# Swaps in a minibinder against a Verticillium protein

The target is the phosphatidylethanolamine-binding protein from Verticillium.

Target sequence: MAPRLEKTIGCLLKRARNISSLDDRPFHHGPAFVVHPDPTITIVSSDCGPSPAELHAEYLRNDLFKECGRMPCLSWNCPASIKDEVREWLLIIEDLDAPWCRPIVHGLYAGIPAAKLSVEPEDFVVVDDEKCRLDGGFHFGRNSRKRVYTAPKPMLNHGLHRYSFQVVALSRQLDVTLLESRATRKAYSKAIQGLVLGWGVWIASCERRWE

Starting binder: MKKFKLPKELRKDIKDDEDGKILRKMLKAYAKKKGMDSSEESLNKIELDDFIDFIQSFIDKDELLEEVKKIK

A model of the two together, with the target as the first chain:
Amino acid sequence: MAPRLEKTIGCLLKRARNISSLDDRPFHHGPAFVVHPDPTITIVSSDCGPSPAELHAEYLRNDLFKECGRMPCLSWNCPASIKDEVREWLLIIEDLDAPWCRPIVHGLYAGIPAAKLSVEPEDFVVVDDEKCRLDGGFHFGRNSRKRVYTAPKPMLNHGLHRYSFQVVALSRQLDVTLLESRATRKAYSKAIQGLVLGWGVWIASCERRWE
Amino acid sequence: MKKFKLPKELRKDIKDDEDGKILRKMLKAYAKKKGMDSSEESLNKIELDDFIDFIQSFIDKDELLEEVKKIK
């Protein structure tokens, strides 16, 4: 799409951002979180800073130069109240401000070992594509671009986009068949019902402008 | 010369060029979905909020553009 048209559509859709229905789409508003309305896990980033953070060019996708964008380093705490119950973690990355009818998933990961309280870019290197296994010892699910991770590239002139990096503590290890299936956001939302012990969100933002 | 006019906010940035042709095809796609004719008079009557809702009904920018390519 030519930049002038993209910015015009972006500006048009920006008018619609005051419609409250888009605010009800985050993964943590799903049915698995009804009894966990508030976050209890703190996520920080050694390279991008505390939430809310700004995503600089290194962390953005640039199709002109074929730059894939760096995954932020993230680390989180395990609250003492759930420490003995956590069996694994789930991480999901979403664009909270995407204007489309479905959530835009930039990354989806599950089976993160209970003792692993951090991720870094090297963890997301594929070691078994057939079984969706990553070097960090966990699995990837389906993102909106059929990749392991898609860095942000928000629509031109649509305003600031907030990207949610959400970690979810689970009381049970998910079935290996599910983890190896490149499962969807919907499949994980169903699979984790009754298993959520807590969650947290790290917010990072960026904007694309074309004058 | 009262020809079809894009909504005021859209006309500021869009001319009678390739981008304007694509935008008109988006309006025609909306009209087809709603059972409206594609005359400029009918397209000028499309309410901006209804057009925005139509655009947002797609899963992403690429799906929207693929539908638009089907319009003559």

Nothing here is measured in a lab: every structure and every effect is a computed prediction.

## Along the target's N-terminal helix

Q: The binder's L48 rests against target L12. What does L48F do?

A: The mutant ranks far higher and becomes the parent sequence. F48 only grazes L12, but binder D13 picks up contacts with target K7, C11 and K14. The larger ring may act indirectly, adjusting how the binder sits against this helix.

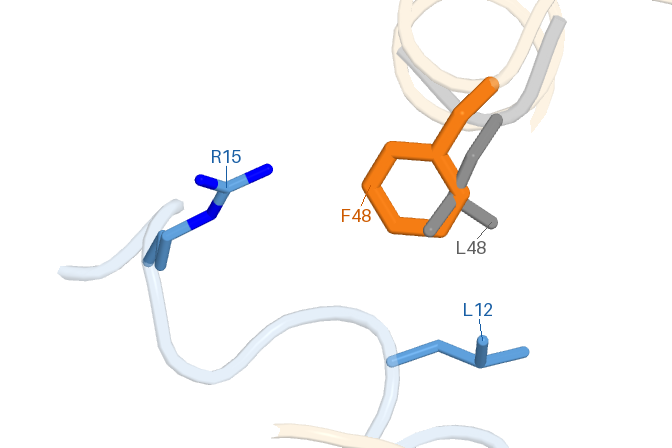
L48F beside target L12 and R15, with the old side chain gray, the new one orange and the target's residues blue. The close-ups each come from a single predicted structure, whose polar contacts are dashed; some don't hold up in repeat predictions, and the text doesn't count them.

Q: Binder L6 and F48 brush target L12, L10 packs against it, and F58 contacts target W100 and C101. How does L6P + L10P + F48Y + F58Y fare?

A: Predicted affinity is much lower, and no reliable binding pose emerges. Proline at position 10 could disrupt the binder's first helix, though any of the four swaps may contribute.

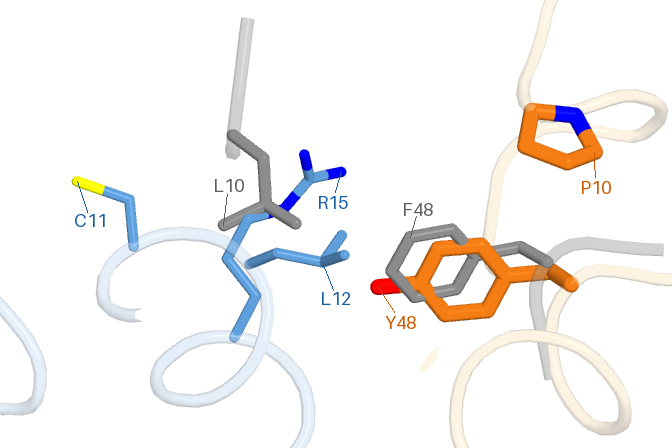
F48Y and L10P near target C11, L12 and R15.

Q: Binder D13 meets target K7, C11 and K14, while I14 covers C11 and L12. Binder D60 grazes target W100 and I104, and L65 lies against M1, L5 and I9. What follows from D13M + I14K + D60F + L65K?

A: The set is predicted to be very damaging, leaving the binder's placement uncertain. Removing a salt bridge and putting charges at two hydrophobic contacts are plausible causes that cannot be separated here.

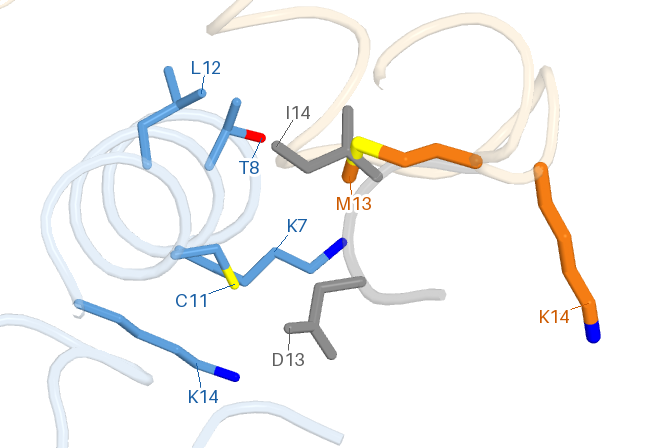
D13M and I14K laid onto the parent's pose, with target K7, T8, C11, L12 and K14.

Q: Binder D13 hydrogen-bonds through backbone with target K7, touches C11 and forms a salt bridge with K14. What about D13V alone?

A: It ranks far lower. V13 keeps only the C11 contact, and neighboring I14 loses target C11 and L12. The aspartate's polar interactions probably help hold this stretch in place.

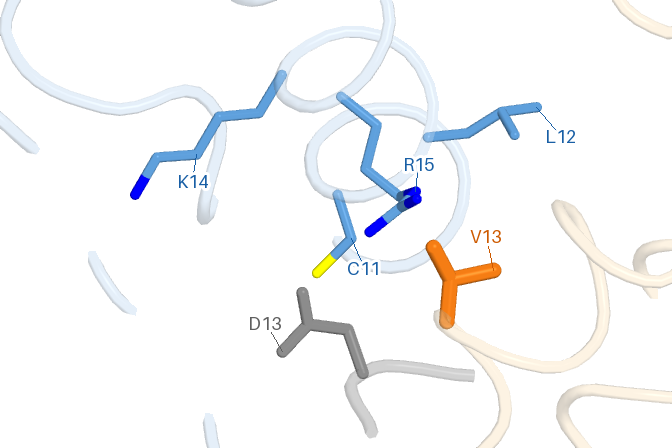
D13V with target C11, L12, K14 and R15.

## Around target L12, L13 and P99

Q: Binder I52 sits against target L12 and L13. Does I52V, just one carbon smaller, make a difference?

A: Yes, predicted affinity is lower. V52 touches target A16 instead, so the shorter side chain seems to reach the two leucines less well.

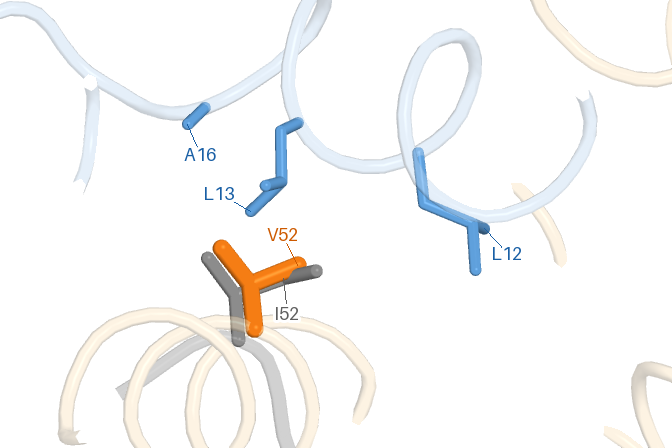
I52V with target L12, L13 and A16.

Q: Binder Q56 touches target A16, hydrogen-bonds to the backbone of P99 and pairs backbone to backbone with C101. Where does Q56K rank?

A: Lower than the parent sequence. K56 keeps the C101 pairing, contacts target L13 and hydrogen-bonds to S20. These gains apparently do not repay losing the P99 bond and the salt bridge from binder D13 to target K14.

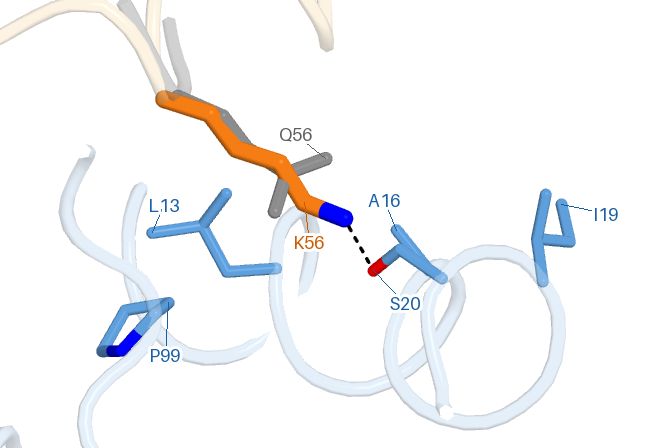
Q56K among target L13, A16, I19, S20 and P99.

Q: Binder L10 leans on target L12. What happens with the larger side chain of L10W?

A: The swap is predicted to destabilize the complex greatly. W10 leaves L12 and merely skims target R15, while binder D13 loses its links to K7 and K14. The indole is probably too bulky for this spot.

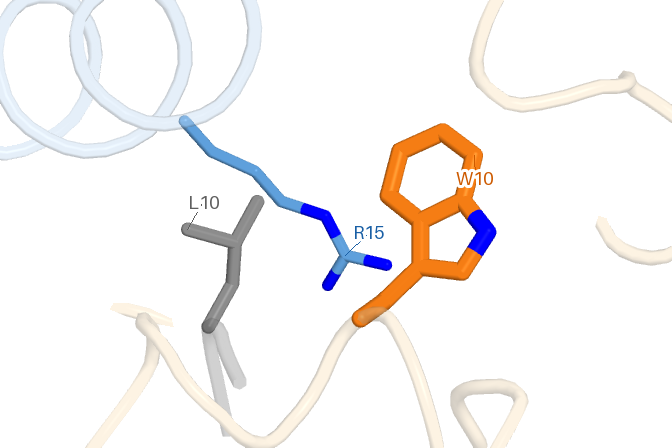
L10W near target R15, with the old binder laid onto the new pose.

Q: Binder I14 contacts target C11 and L12, and D19 forms salt bridges with R4 and K7. Binder I59 rests on target R102, and D60 brushes W100 and I104. How does I14T + D19T + I59Y + D60F compare?

A: It ranks far lower, with no dependable pose. The threonines give up hydrophobic surface and a negative charge, which may matter, but the new aromatic rings could also be responsible.

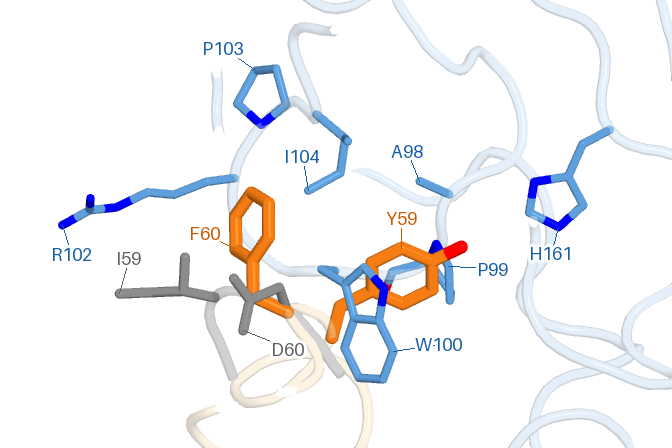
I59Y and D60F laid onto the parent's pose, near target residues including W100, R102 and I104.

Q: Binder F48 makes only glancing contact with target L12. How much does F48Q change?

A: A great deal: predicted affinity is far lower, and the binder cannot be placed with confidence. Since phenylalanine far outranks both leucine and glutamine, the ring may support the binder's own packing.

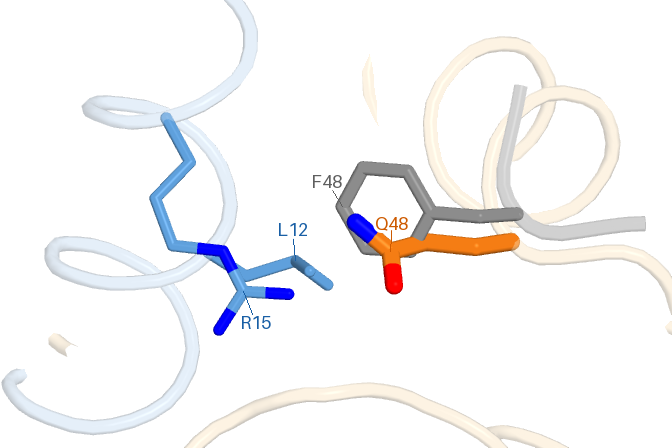
F48Q beside target L12 and R15.

## The periphery and the target's N-terminus

Q: Binder E41, in the third helix, has no consistent target contact. What is the effect of E41D?

A: It is predicted to be tolerated, ranking about the same, and is not carried forward. D41 keeps the charge and likewise has no steady partner, which probably explains the tie, although binder I52 loses target L13.

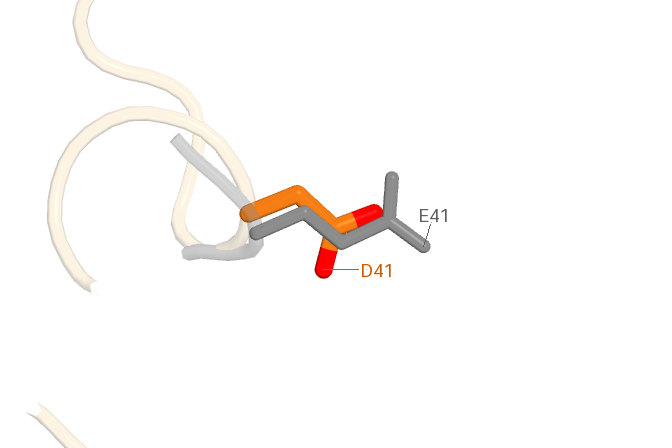
E41D, with no target residue close enough to draw.

Q: Binder L65 lies against target M1, L5 and I9. What does a charge do here, in L65E?

A: It is predicted to stabilize the complex, and this mutant becomes the parent sequence. E65 gives up I9, keeps M1 and L5, and hydrogen-bonds to the backbone of target A2. Glutamate plausibly suits this edge because its stem can pack while its tip accepts a hydrogen bond.

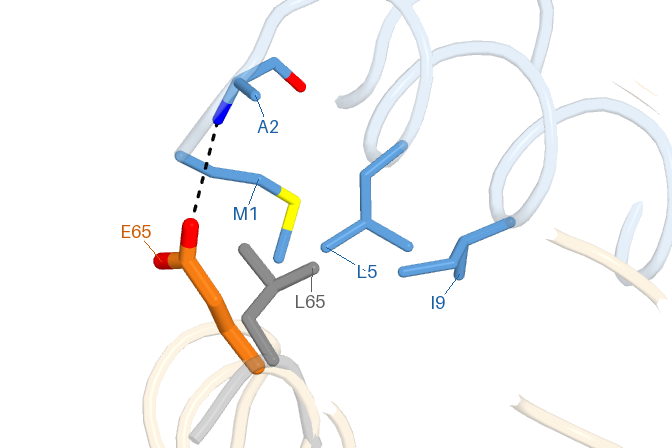
L65E with target M1, A2, L5 and I9.

Q: Binder I22 contacts target R4, L5 and T8. Binder I52 meets target L12 and L13, I55 meets L13, and I59 meets C101 and R102. What comes of I22V + I52V + I55L + I59P?

A: The combination ranks higher, and all four swaps join the parent sequence. V22 and P59 keep the same partners, L55 adds target L12, and V52 only skims L12, L13 and A16. Binder M26 gains target L5 and T8, while E65 loses A2 and L5. Repacking along the target helix may offset I52V, which ranks lower alone, but no single swap can take the credit.

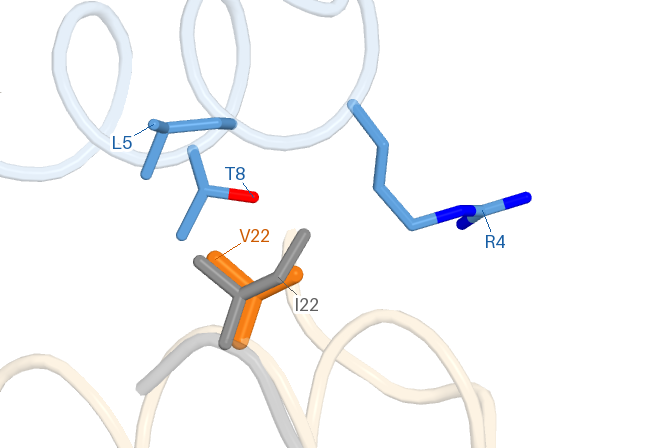
I22V with target R4, L5 and T8.

## The target's P99 loop and R15 flank

Q: Binder L10 contacts target L12, D60 grazes W100 and I104, D62 forms a salt bridge with R145, and E65 touches M1. Where does L10F + D60Y + D62Q + E65T land?

A: Far below the parent sequence, without a trustworthy pose. Crowding at position 10 would echo L10W, and D62Q removes the charge facing R145, but neither effect is isolated.

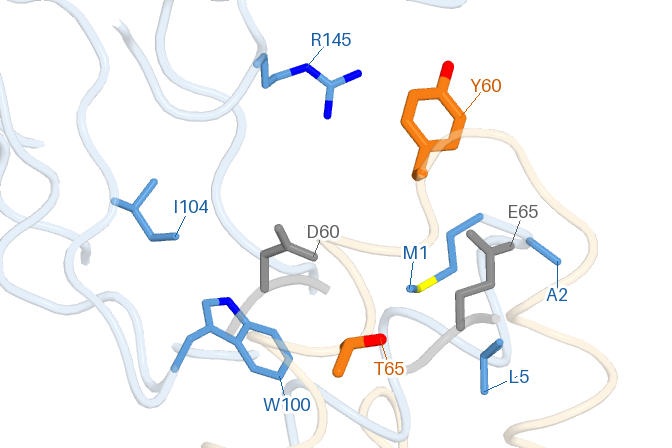
E65T and D60Y laid onto the parent's pose, with target M1, A2, L5, W100, I104 and R145.

Q: Binder E9 brushes target R15, Q56 bonds to P99, both Q56 and F58 pair with the C101 backbone, and P59 rests on C101 and R102. What about E9Y + Q56M + F58V + P59V?

A: Predicted affinity falls steeply, and the pose is unresolved. Three swaps alter the segment that holds the target loop, so disturbing it is a reasonable guess.

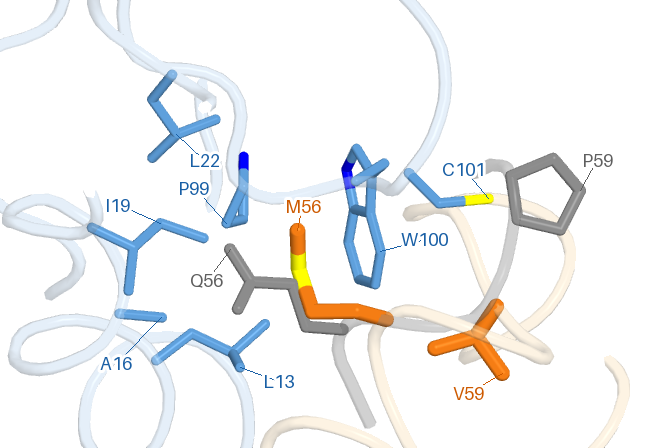
Q56M and P59V laid onto the parent's pose, near target residues including L13, P99, W100 and C101.

Q: Binder P7, in a loop, scarcely reaches target R15. How does P7Q do?

A: It ranks lower. Q7 has no steady partner. Contacts appear elsewhere, but binder D13, I14 and M26 lose target K7, C11 and L12, respectively. Proline's stiffness may help position the first helix.

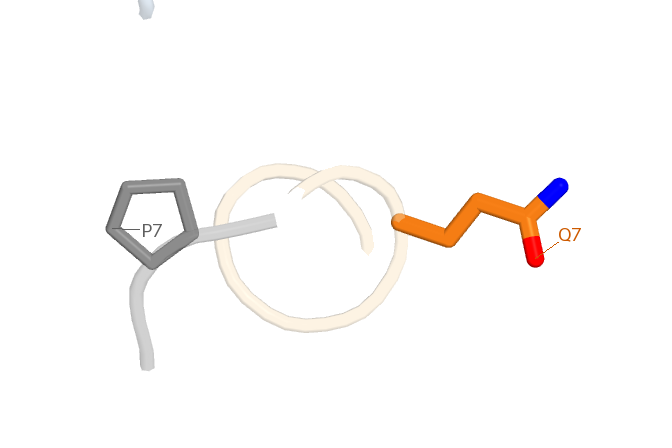
P7Q, with the old binder laid onto the new pose and no target residue close enough to draw.

Q: Binder Q56 lies against target P99, hydrogen-bonds to its backbone and pairs with C101. What does the hydrophobic swap Q56I bring?

A: It is predicted to be damaging. I56 contacts target L13 and P99 and keeps the C101 pairing, but its side chain cannot hydrogen-bond. Lysine also loses the P99 bond, suggesting that this bond is glutamine's advantage.

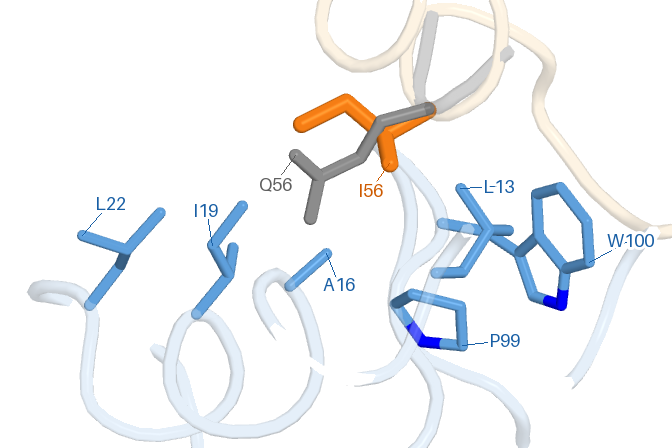
Q56I among target L13, A16, I19, L22, P99 and W100.

## The whole interface

The best design carries I22V + L48F + I52V + I55L + I59P + L65E. It ranks far higher than the start, and its interface is predicted with confidence.

Final binder: MKKFKLPKELRKDIKDDEDGKVLRKMLKAYAKKKGMDSSEESLNKIEFDDFVDFLQSFPDKDELEEEVKKIK

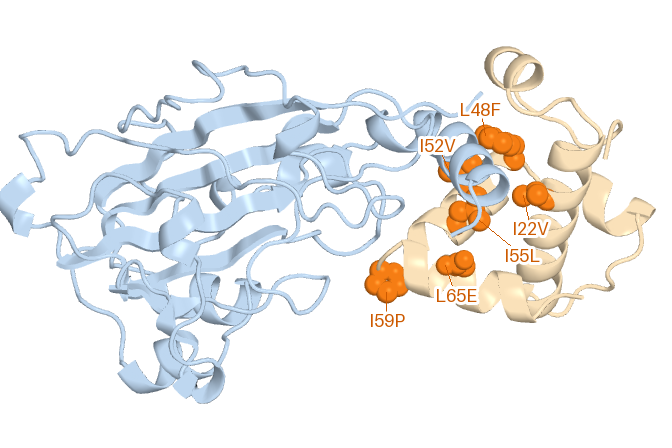
The final complex, with the target pale blue, the binder pale orange and side chains that differ from the start as orange spheres.

The predictions favor a closely fitted hydrophobic face against the target's N-terminal helix, with binder L10, I14, M26, F48, F51 and L55 gathered around target L12. Phenylalanine is preferred at 48 and leucine at 10. Acidic residues border this face: aspartate is favored at 13, and binder D16 and D19 pair with target R4, with D19 also reaching K7.

At the target loop, the predictions favor glutamine at 56 for its apparent hold on P99, alongside backbone pairing from binder positions 56 and 58 to C101. Farther along, binder K61 and D62 form salt bridges with target E6 and R145, and glutamate outranks leucine at 65, beside target M1.

They disfavor tryptophan at 10, valine at 13, glutamine in place of P7 or F48, and swaps at 56 that give up the P99 hydrogen bond.